Scientist: The target is a UPF0302 domain-containing protein from Aerococcaceae: MASNENKRQFIEWIMKNFKHVHPTVNFLMKYLASHPELLDRIEFSDASKYAPNGLFISYQENPMNPFVYYKGPHKYTDSNQAFHDIRLNQLRDDITYYIELDIPNYYQEVFSFDIYKNNPYIPAEDHQLDQLDHYLSQLSSQTKLKDLEQQFDQAIERSSFEEAEVLLKQIHAIRGELS

The starting design is a 76-residue minibinder: SERELARRALRRLVYFFVEEGIRSSSDVDPSIRERMAEFGFGEADLEEALAAAEELGDRYRVDFRNDRFVPREEAR

Folding the sequences together gives this model.
């Protein structure tokens, strides 16, 4: 129940600080905040398009898609149709809506309200993100290598030769990964 | 879409900052700015990632393989 109170407070914060271009989206947010059974079945997360029931809601000034409801393979941009469908299913306990908001500082806000939930439907691999992940991993390894090389130099300076041998093995392992 | 990819890339940057303990723009490797520009990032997005890492970094670690934040034991 603390999680539902936090979700309600976050939704109220959203309604106080943002206005959606579709009036129906503002009604949807108020409806969610006032219905505990729906608060139980919403999660604030990422990549809503991959969820069986996902909501993407943008509060940007001129978004390409200000509202999208993903229902299985279907995509609905009509917020009235989406709100109607949600009301028809509000007593179902086997539906979870994964809500992704496009607002400034989204991550900071959802973590600050303690409402963030990982989206279990995000694909494990993505070609474009694989290259970014590889780059970030290499950067991390380069940073670790530099730190280890500094520690190695210090160990030699102190005549701590057993420590230096341990560090050298670690250095060689990372250099092998980078090559 | 480009917007969707940028948001997913933002999450990866937050993961990196959390894992590496980076919380200040002065600690950010300059090459990150260049690489992230390919995803439409500017300085505002970088500051957003740093703010997120500051908020969650003491409470969560990262599982890169499963694309999720995992609570730290000490945060329980």

What is the site like?

Colleague: The binder's first helix faces acidic target residues, including Asp46, Glu100, Asp102 and Asp133. Its second helix meets the target helix bearing Leu132 and Tyr135, while its third helix and strands lie around target Phe111. All structures and binding effects here are computed estimates, untested by experiment.

Scientist: Take S31I. Binder Ser31, in the second helix, hydrogen-bonds to target Tyr135. How does this candidate's predicted affinity compare with the start?

Colleague: It outperforms the start by far and becomes the current lead. Ile31 finds no steady partner, though binder Arg7 gains a salt bridge to target Asp46. The benefit may be indirect, perhaps through a resettled helix.

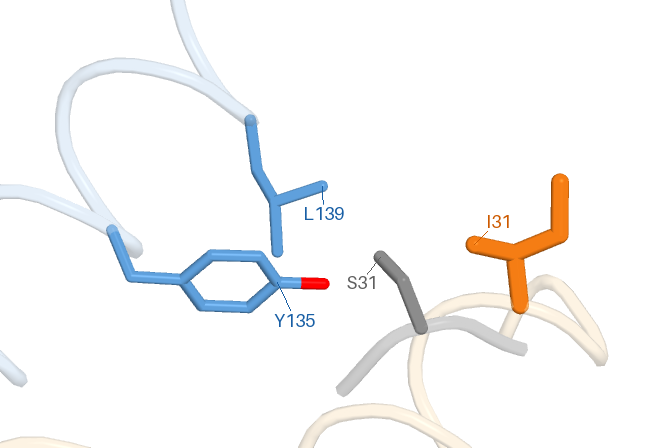
S31I near target Tyr135 and Leu139, with the old side chain gray, the new one orange and target residues blue. Only one of the repeated predictions is pictured each time, with dashes for its possible hydrogen bonds; only those that persist from model to model count as bonds in the text.

Scientist: In F16Q/E48D, binder Phe16 starts against target Leu136, Leu139 and Ser140, and Glu48 hydrogen-bonds to target Asn105's backbone. Is this a weaker or stronger partner?

Colleague: Much weaker, the prediction suggests, with no reliable placement on the target. Lost hydrophobic packing or aspartate's shorter reach could be responsible.

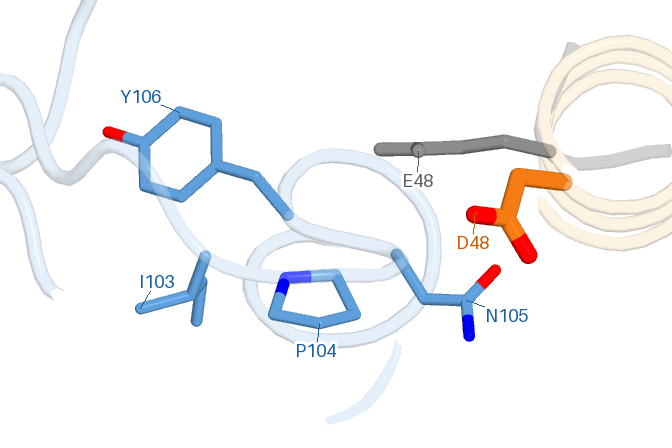
E48D overlaid on the earlier pose, beside target Ile103 through Tyr106.

Scientist: For F39Q/F41Y, binder Phe39 touches target Gln131, Leu132 and Tyr135, and Phe41, in a loop, touches Leu132. Is stronger binding predicted?

Colleague: Yes, it appears stronger, and this becomes the current lead. Gln39 rests on target Tyr135, while Tyr41 only grazes Leu132. This edge may suit more polar side chains, but neither change can take the credit alone.

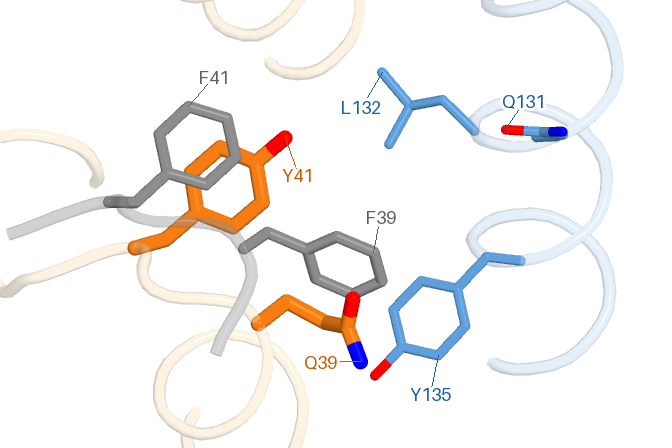
F39Q/F41Y with target Gln131, Leu132 and Tyr135.

Scientist: Is E4K/Y60W favourable? Binder Glu4 pairs with target Lys49 and hydrogen-bonds to Tyr70, while binder Tyr60 lies against target Phe111.

Colleague: No, it is predicted to be very unfavourable. Trp60 still meets Phe111, but Lys4 has no lasting contact. Repulsion from target Lys49 is plausible, though the bulkier tryptophan could contribute.

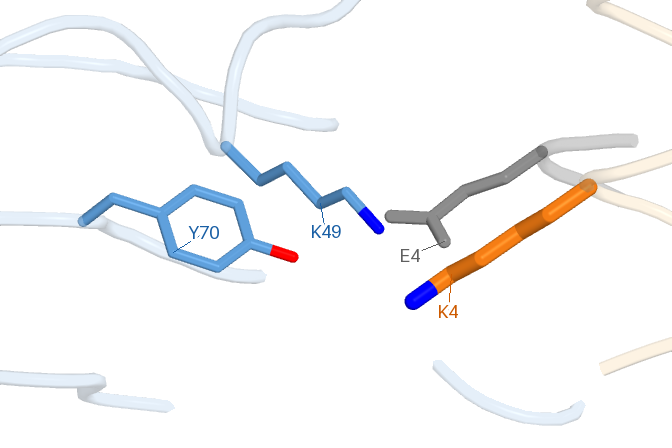
E4K with target Lys49 and Tyr70.

Scientist: How does R65L/R68H compare with the current lead? Binder Arg65 forms a salt bridge with target Glu125, and Arg68 contacts target Asn118.

Colleague: Its predicted affinity falls far short. His68 keeps the Asn118 contact, while Leu65 merely brushes target Ala124. The missing salt bridge may matter, as may shedding positive charge beside an acidic loop.

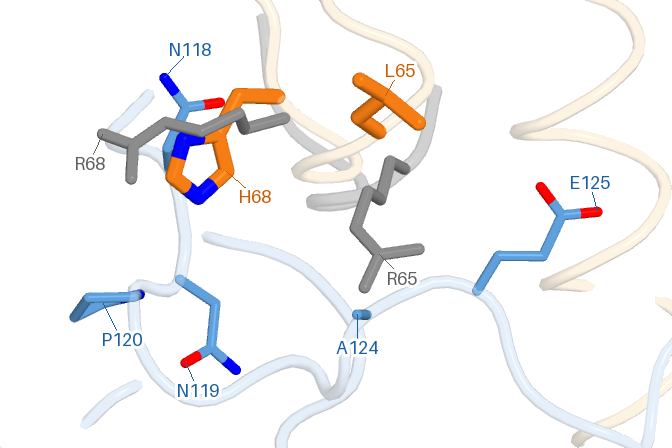
R65L/R68H with target Asn118, Ala124 and Glu125.

Scientist: Y60F removes just the hydroxyl from the binder ring touching target Phe111. Weaker or stronger?

Colleague: Far weaker in the prediction, which cannot settle on a binding arrangement. The hydroxyl may support the binder's fold or a polar interaction, but the lead's contacts don't explain the loss.

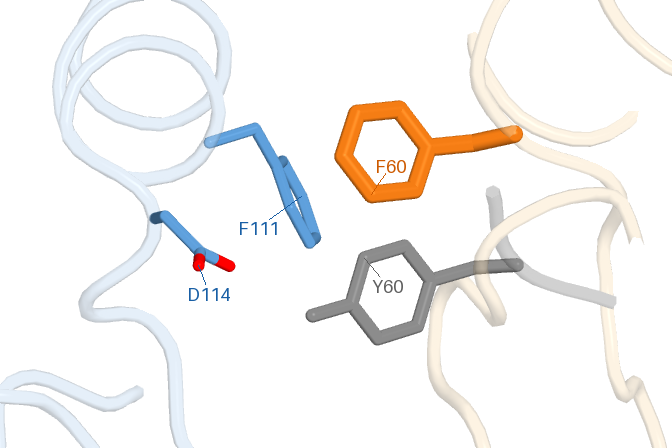
Y60F with target Phe111 and Asp114.

Scientist: Is F69N predicted to bind more strongly? Binder Phe69, on the second strand, nestles against target Tyr107, Phe111 and Tyr116, with a backbone hydrogen bond to Asn118.

Colleague: No, it appears much weaker. Asn69 only skims Tyr116 and Asn118. A small polar amide probably cannot fill this aromatic cluster.

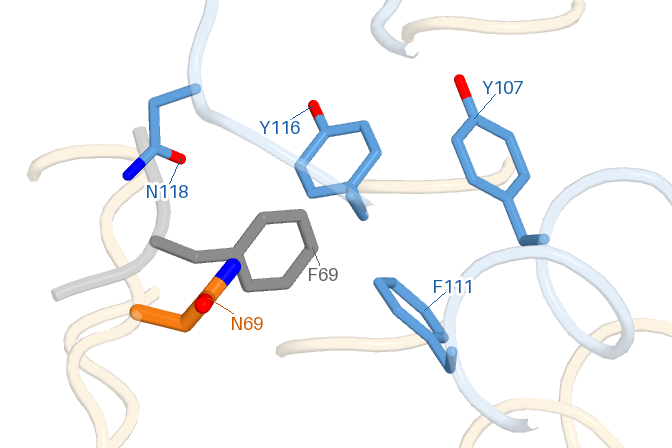
F69N with target Tyr107, Phe111, Tyr116 and Asn118.

Scientist: E48L/L56F alters the binder's third helix, where Glu48 bonds to target Asn105 and Leu56 touches target Phe111. Is that favourable?

Colleague: No, strongly unfavourable as modelled, and the docking is uncertain. Leucine cannot make glutamate's side-chain hydrogen bond, and phenylalanine may crowd the interface. Either could account for it.

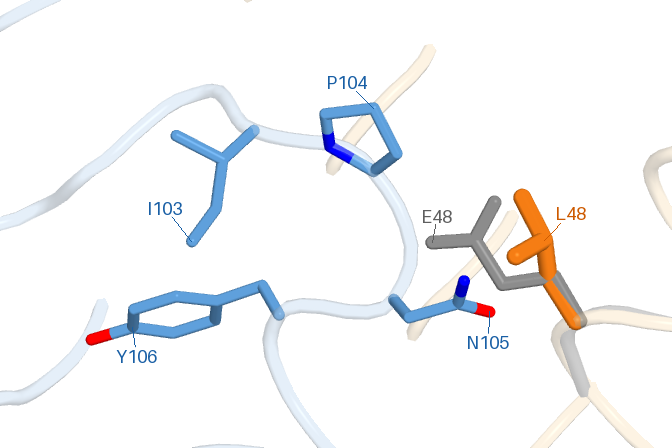
E48L overlaid on the earlier pose, beside target Ile103 through Tyr106.

Scientist: How does E48K alone compare, reversing the binder's charge beside target Asn105?

Colleague: It falls far below the current lead in predicted affinity, without a dependable pose. Lysine has length but cannot accept a hydrogen bond, which this stretch of target backbone may require.

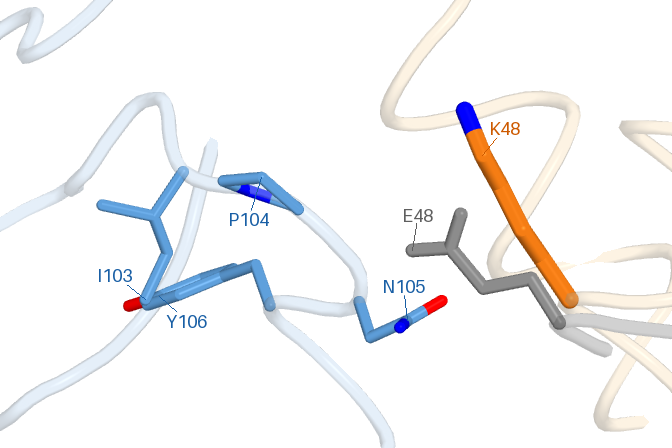
E48K with target Ile103 through Tyr106.

Scientist: E4D/M36A shortens binder Glu4, the partner of target Lys49 and Tyr70, and Met36, which touches target Leu136. A weaker or stronger partner?

Colleague: Much weaker, by the prediction. Asp4 keeps the Lys49 salt bridge but loses Tyr70, and Ala36 gives up Leu136, hardly reaching Tyr135. Reach may matter at either position, even with the charge preserved.

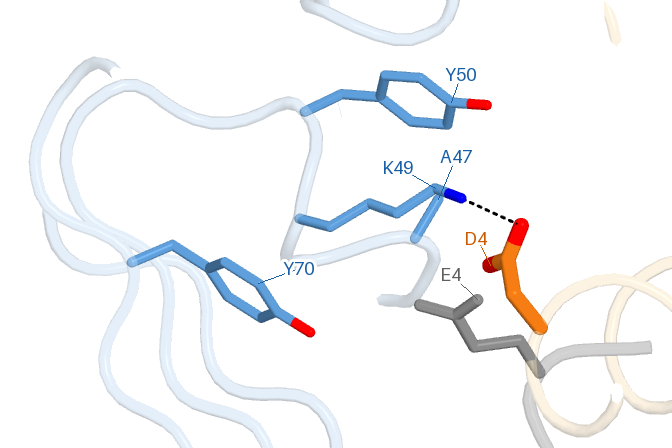
E4D with target Ala47, Lys49, Tyr50 and Tyr70.

Scientist: I31S/Q39F restores two original binder residues. Ile31 just brushes target Lys146, and Gln39 rests on target Tyr135. Is binding predicted to strengthen?

Colleague: No, it appears far weaker. Ser31 regains its hydrogen bonds to Tyr135 and Phe39 meets target Leu132, but binder Arg7 loses its bridge to target Asp46. Local gains may come at the expense of the overall fit.

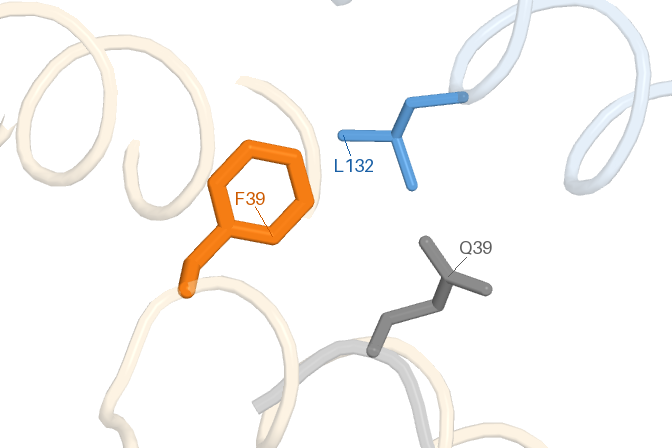
Q39F by target Leu132, with the old binder overlaid on the new pose.

Scientist: Is F69M favourable, putting a flexible hydrophobic binder side chain where the ring meets target Tyr107, Phe111 and Tyr116?

Colleague: No, the predicted loss is large. The binder shifts, and Met69 retains only Phe111. Together with the asparagine result, this suggests the ring's shape matters beyond its hydrophobicity.

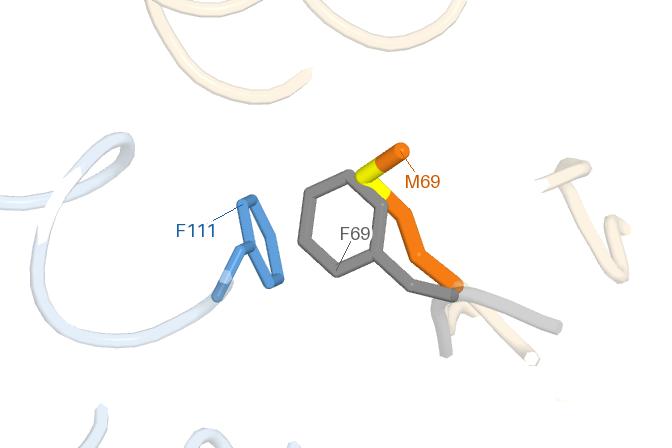
F69M by target Phe111, with the old binder overlaid on the new pose.

Scientist: Binder Asn66, in a loop, scarcely reaches target Ala124. How does N66R compare?

Colleague: Its predicted affinity closely matches the current lead, which stays. Arg66 forms no persistent target contact, so the added charge probably goes unused.

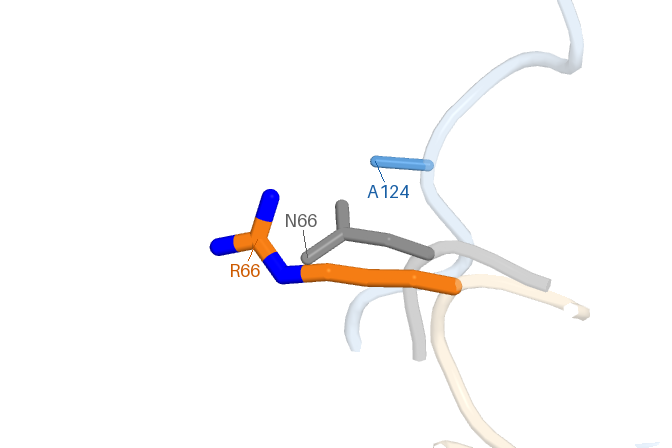
N66R with target Ala124.

Scientist: Does L56F alone, enlarging the binder leucine against target Phe111, make a weaker or stronger partner?

Colleague: Far weaker, as computed. The binder moves, and its Phe56 lands on target Gln131, Leu132 and Tyr135, while binder Arg11 loses its bridge to target Asp46. The ring is probably too bulky for the original fit.

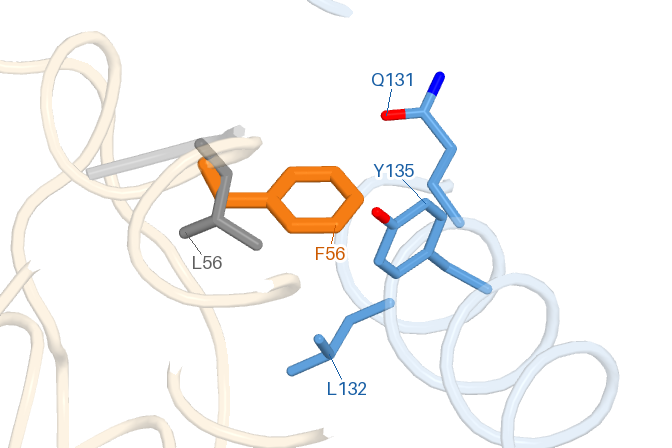
L56F by target Gln131, Leu132 and Tyr135, with the old binder overlaid on the new pose.

Scientist: Y60F/D67G changes both binder strands, where Tyr60 touches target Phe111 and Asp67 touches target Ile122. Is stronger binding predicted?

Colleague: No, it appears much weaker. Phe60 holds no steady contact, Gly67 only grazes target Asn118, and binder Arg65 loses its bridge to target Glu125. Glycine may loosen the strand, but Y60F is already damaging alone.

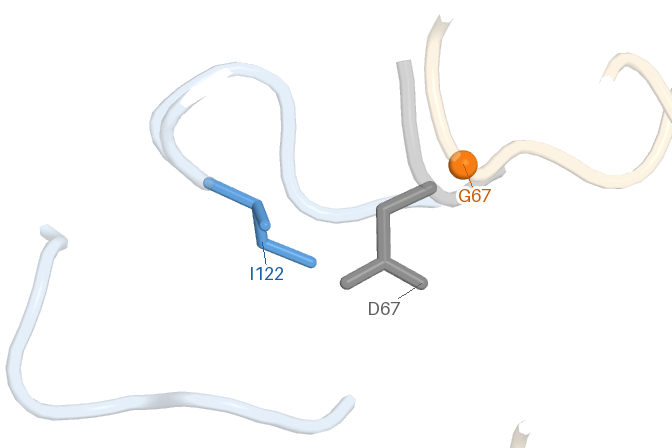
D67G with target Ile122.

Scientist: Is L10P favourable? Binder Leu10, within the first helix, leans on target Tyr107.

Colleague: No, highly unfavourable in the prediction, with no trustworthy bound arrangement. Proline likely disrupts the helix that presents the binder's arginines to the target's acids.

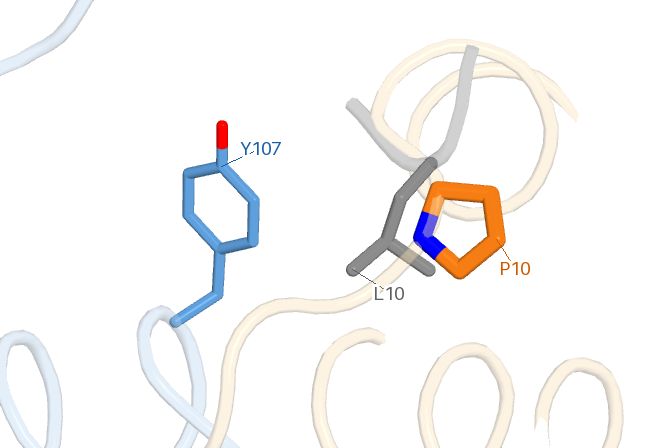
L10P overlaid on the earlier pose, beside target Tyr107.

Scientist: How does E48P compare, replacing the binder glutamate bonded to target Asn105?

Colleague: Its predicted affinity is far below the current lead's, and its placement is unresolved. Proline removes the carboxylate and may distort the helix. All the replacements here plausibly lack either glutamate's reach or its hydrogen-bond acceptor.

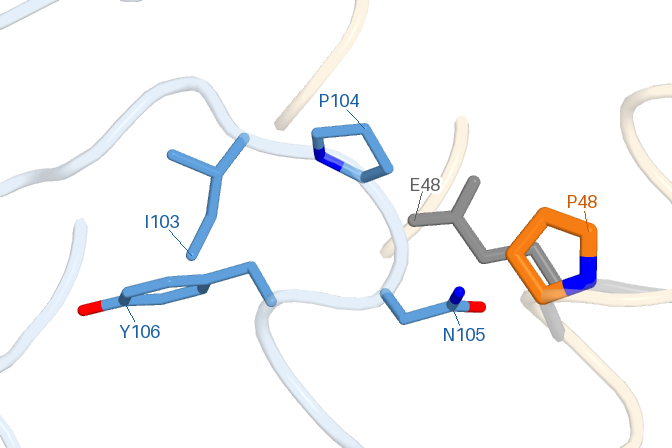
E48P overlaid on the earlier pose, beside target Ile103 through Tyr106.

Scientist: In A9N/M36N, binder Ala9 lightly touches target Leu132, and Met36 contacts target Leu136. Weaker or stronger?

Colleague: Much weaker, the modelling suggests, and no convincing pose emerges. Asparagine is a poor helix former and a polar neighbour for these leucines, so either change could be at fault.

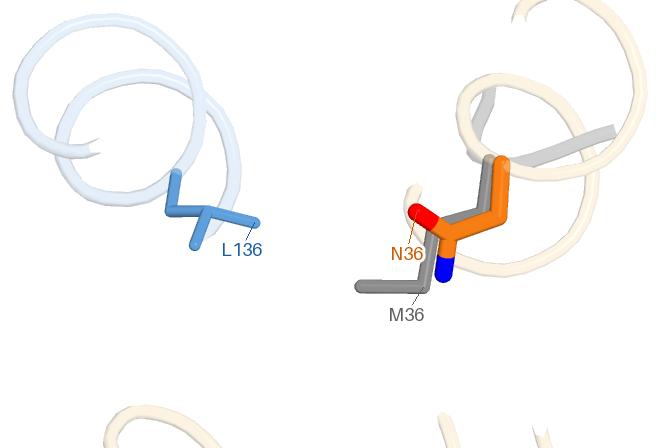
M36N overlaid on the earlier pose, beside target Leu136.

Scientist: Which design is best overall?

Colleague: The one carrying S31I/F39Q/F41Y, with a confidently modelled interface and predicted binding far better than the start: SERELARRALRRLVYFFVEEGIRSSSDVDPIIRERMAEQGYGEADLEEALAAAEELGDRYRVDFRNDRFVPREEAR

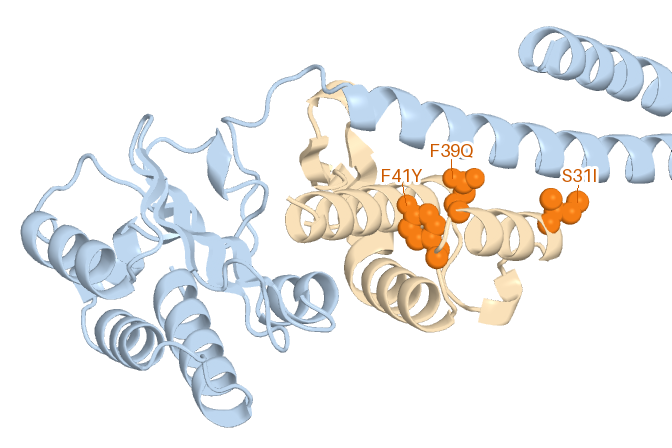
The final complex, with the target pale blue, the binder pale orange and side chains that differ from the start as orange spheres.

Scientist: What does this target want from a binder?

Colleague: The predictions favour an intact first helix whose Arg3, Arg7, Arg8, Arg11 and Arg12 meet target acids, though those arginines are not varied here. Around target Phe111, single changes support the binder's aromatic Phe69, modestly sized Leu56 and hydroxyl-bearing Tyr60. Binder Glu48 seems to need both length and a carboxylate to engage target Asn105.

Paired changes suggest, less firmly, keeping binder Glu4 opposite target Lys49, Arg65 opposite target Glu125, and hydrophobic Phe16 and Met36 against target Leu136. Near target Tyr135 and Leu132, the predictions prefer binder Ile31 and the Gln39/Tyr41 pair, despite their sparse contacts. They argue against prolines in these helices, extra bulk at binder position 56, and polar replacements in the hydrophobic contacts with target Phe111 and Leu136.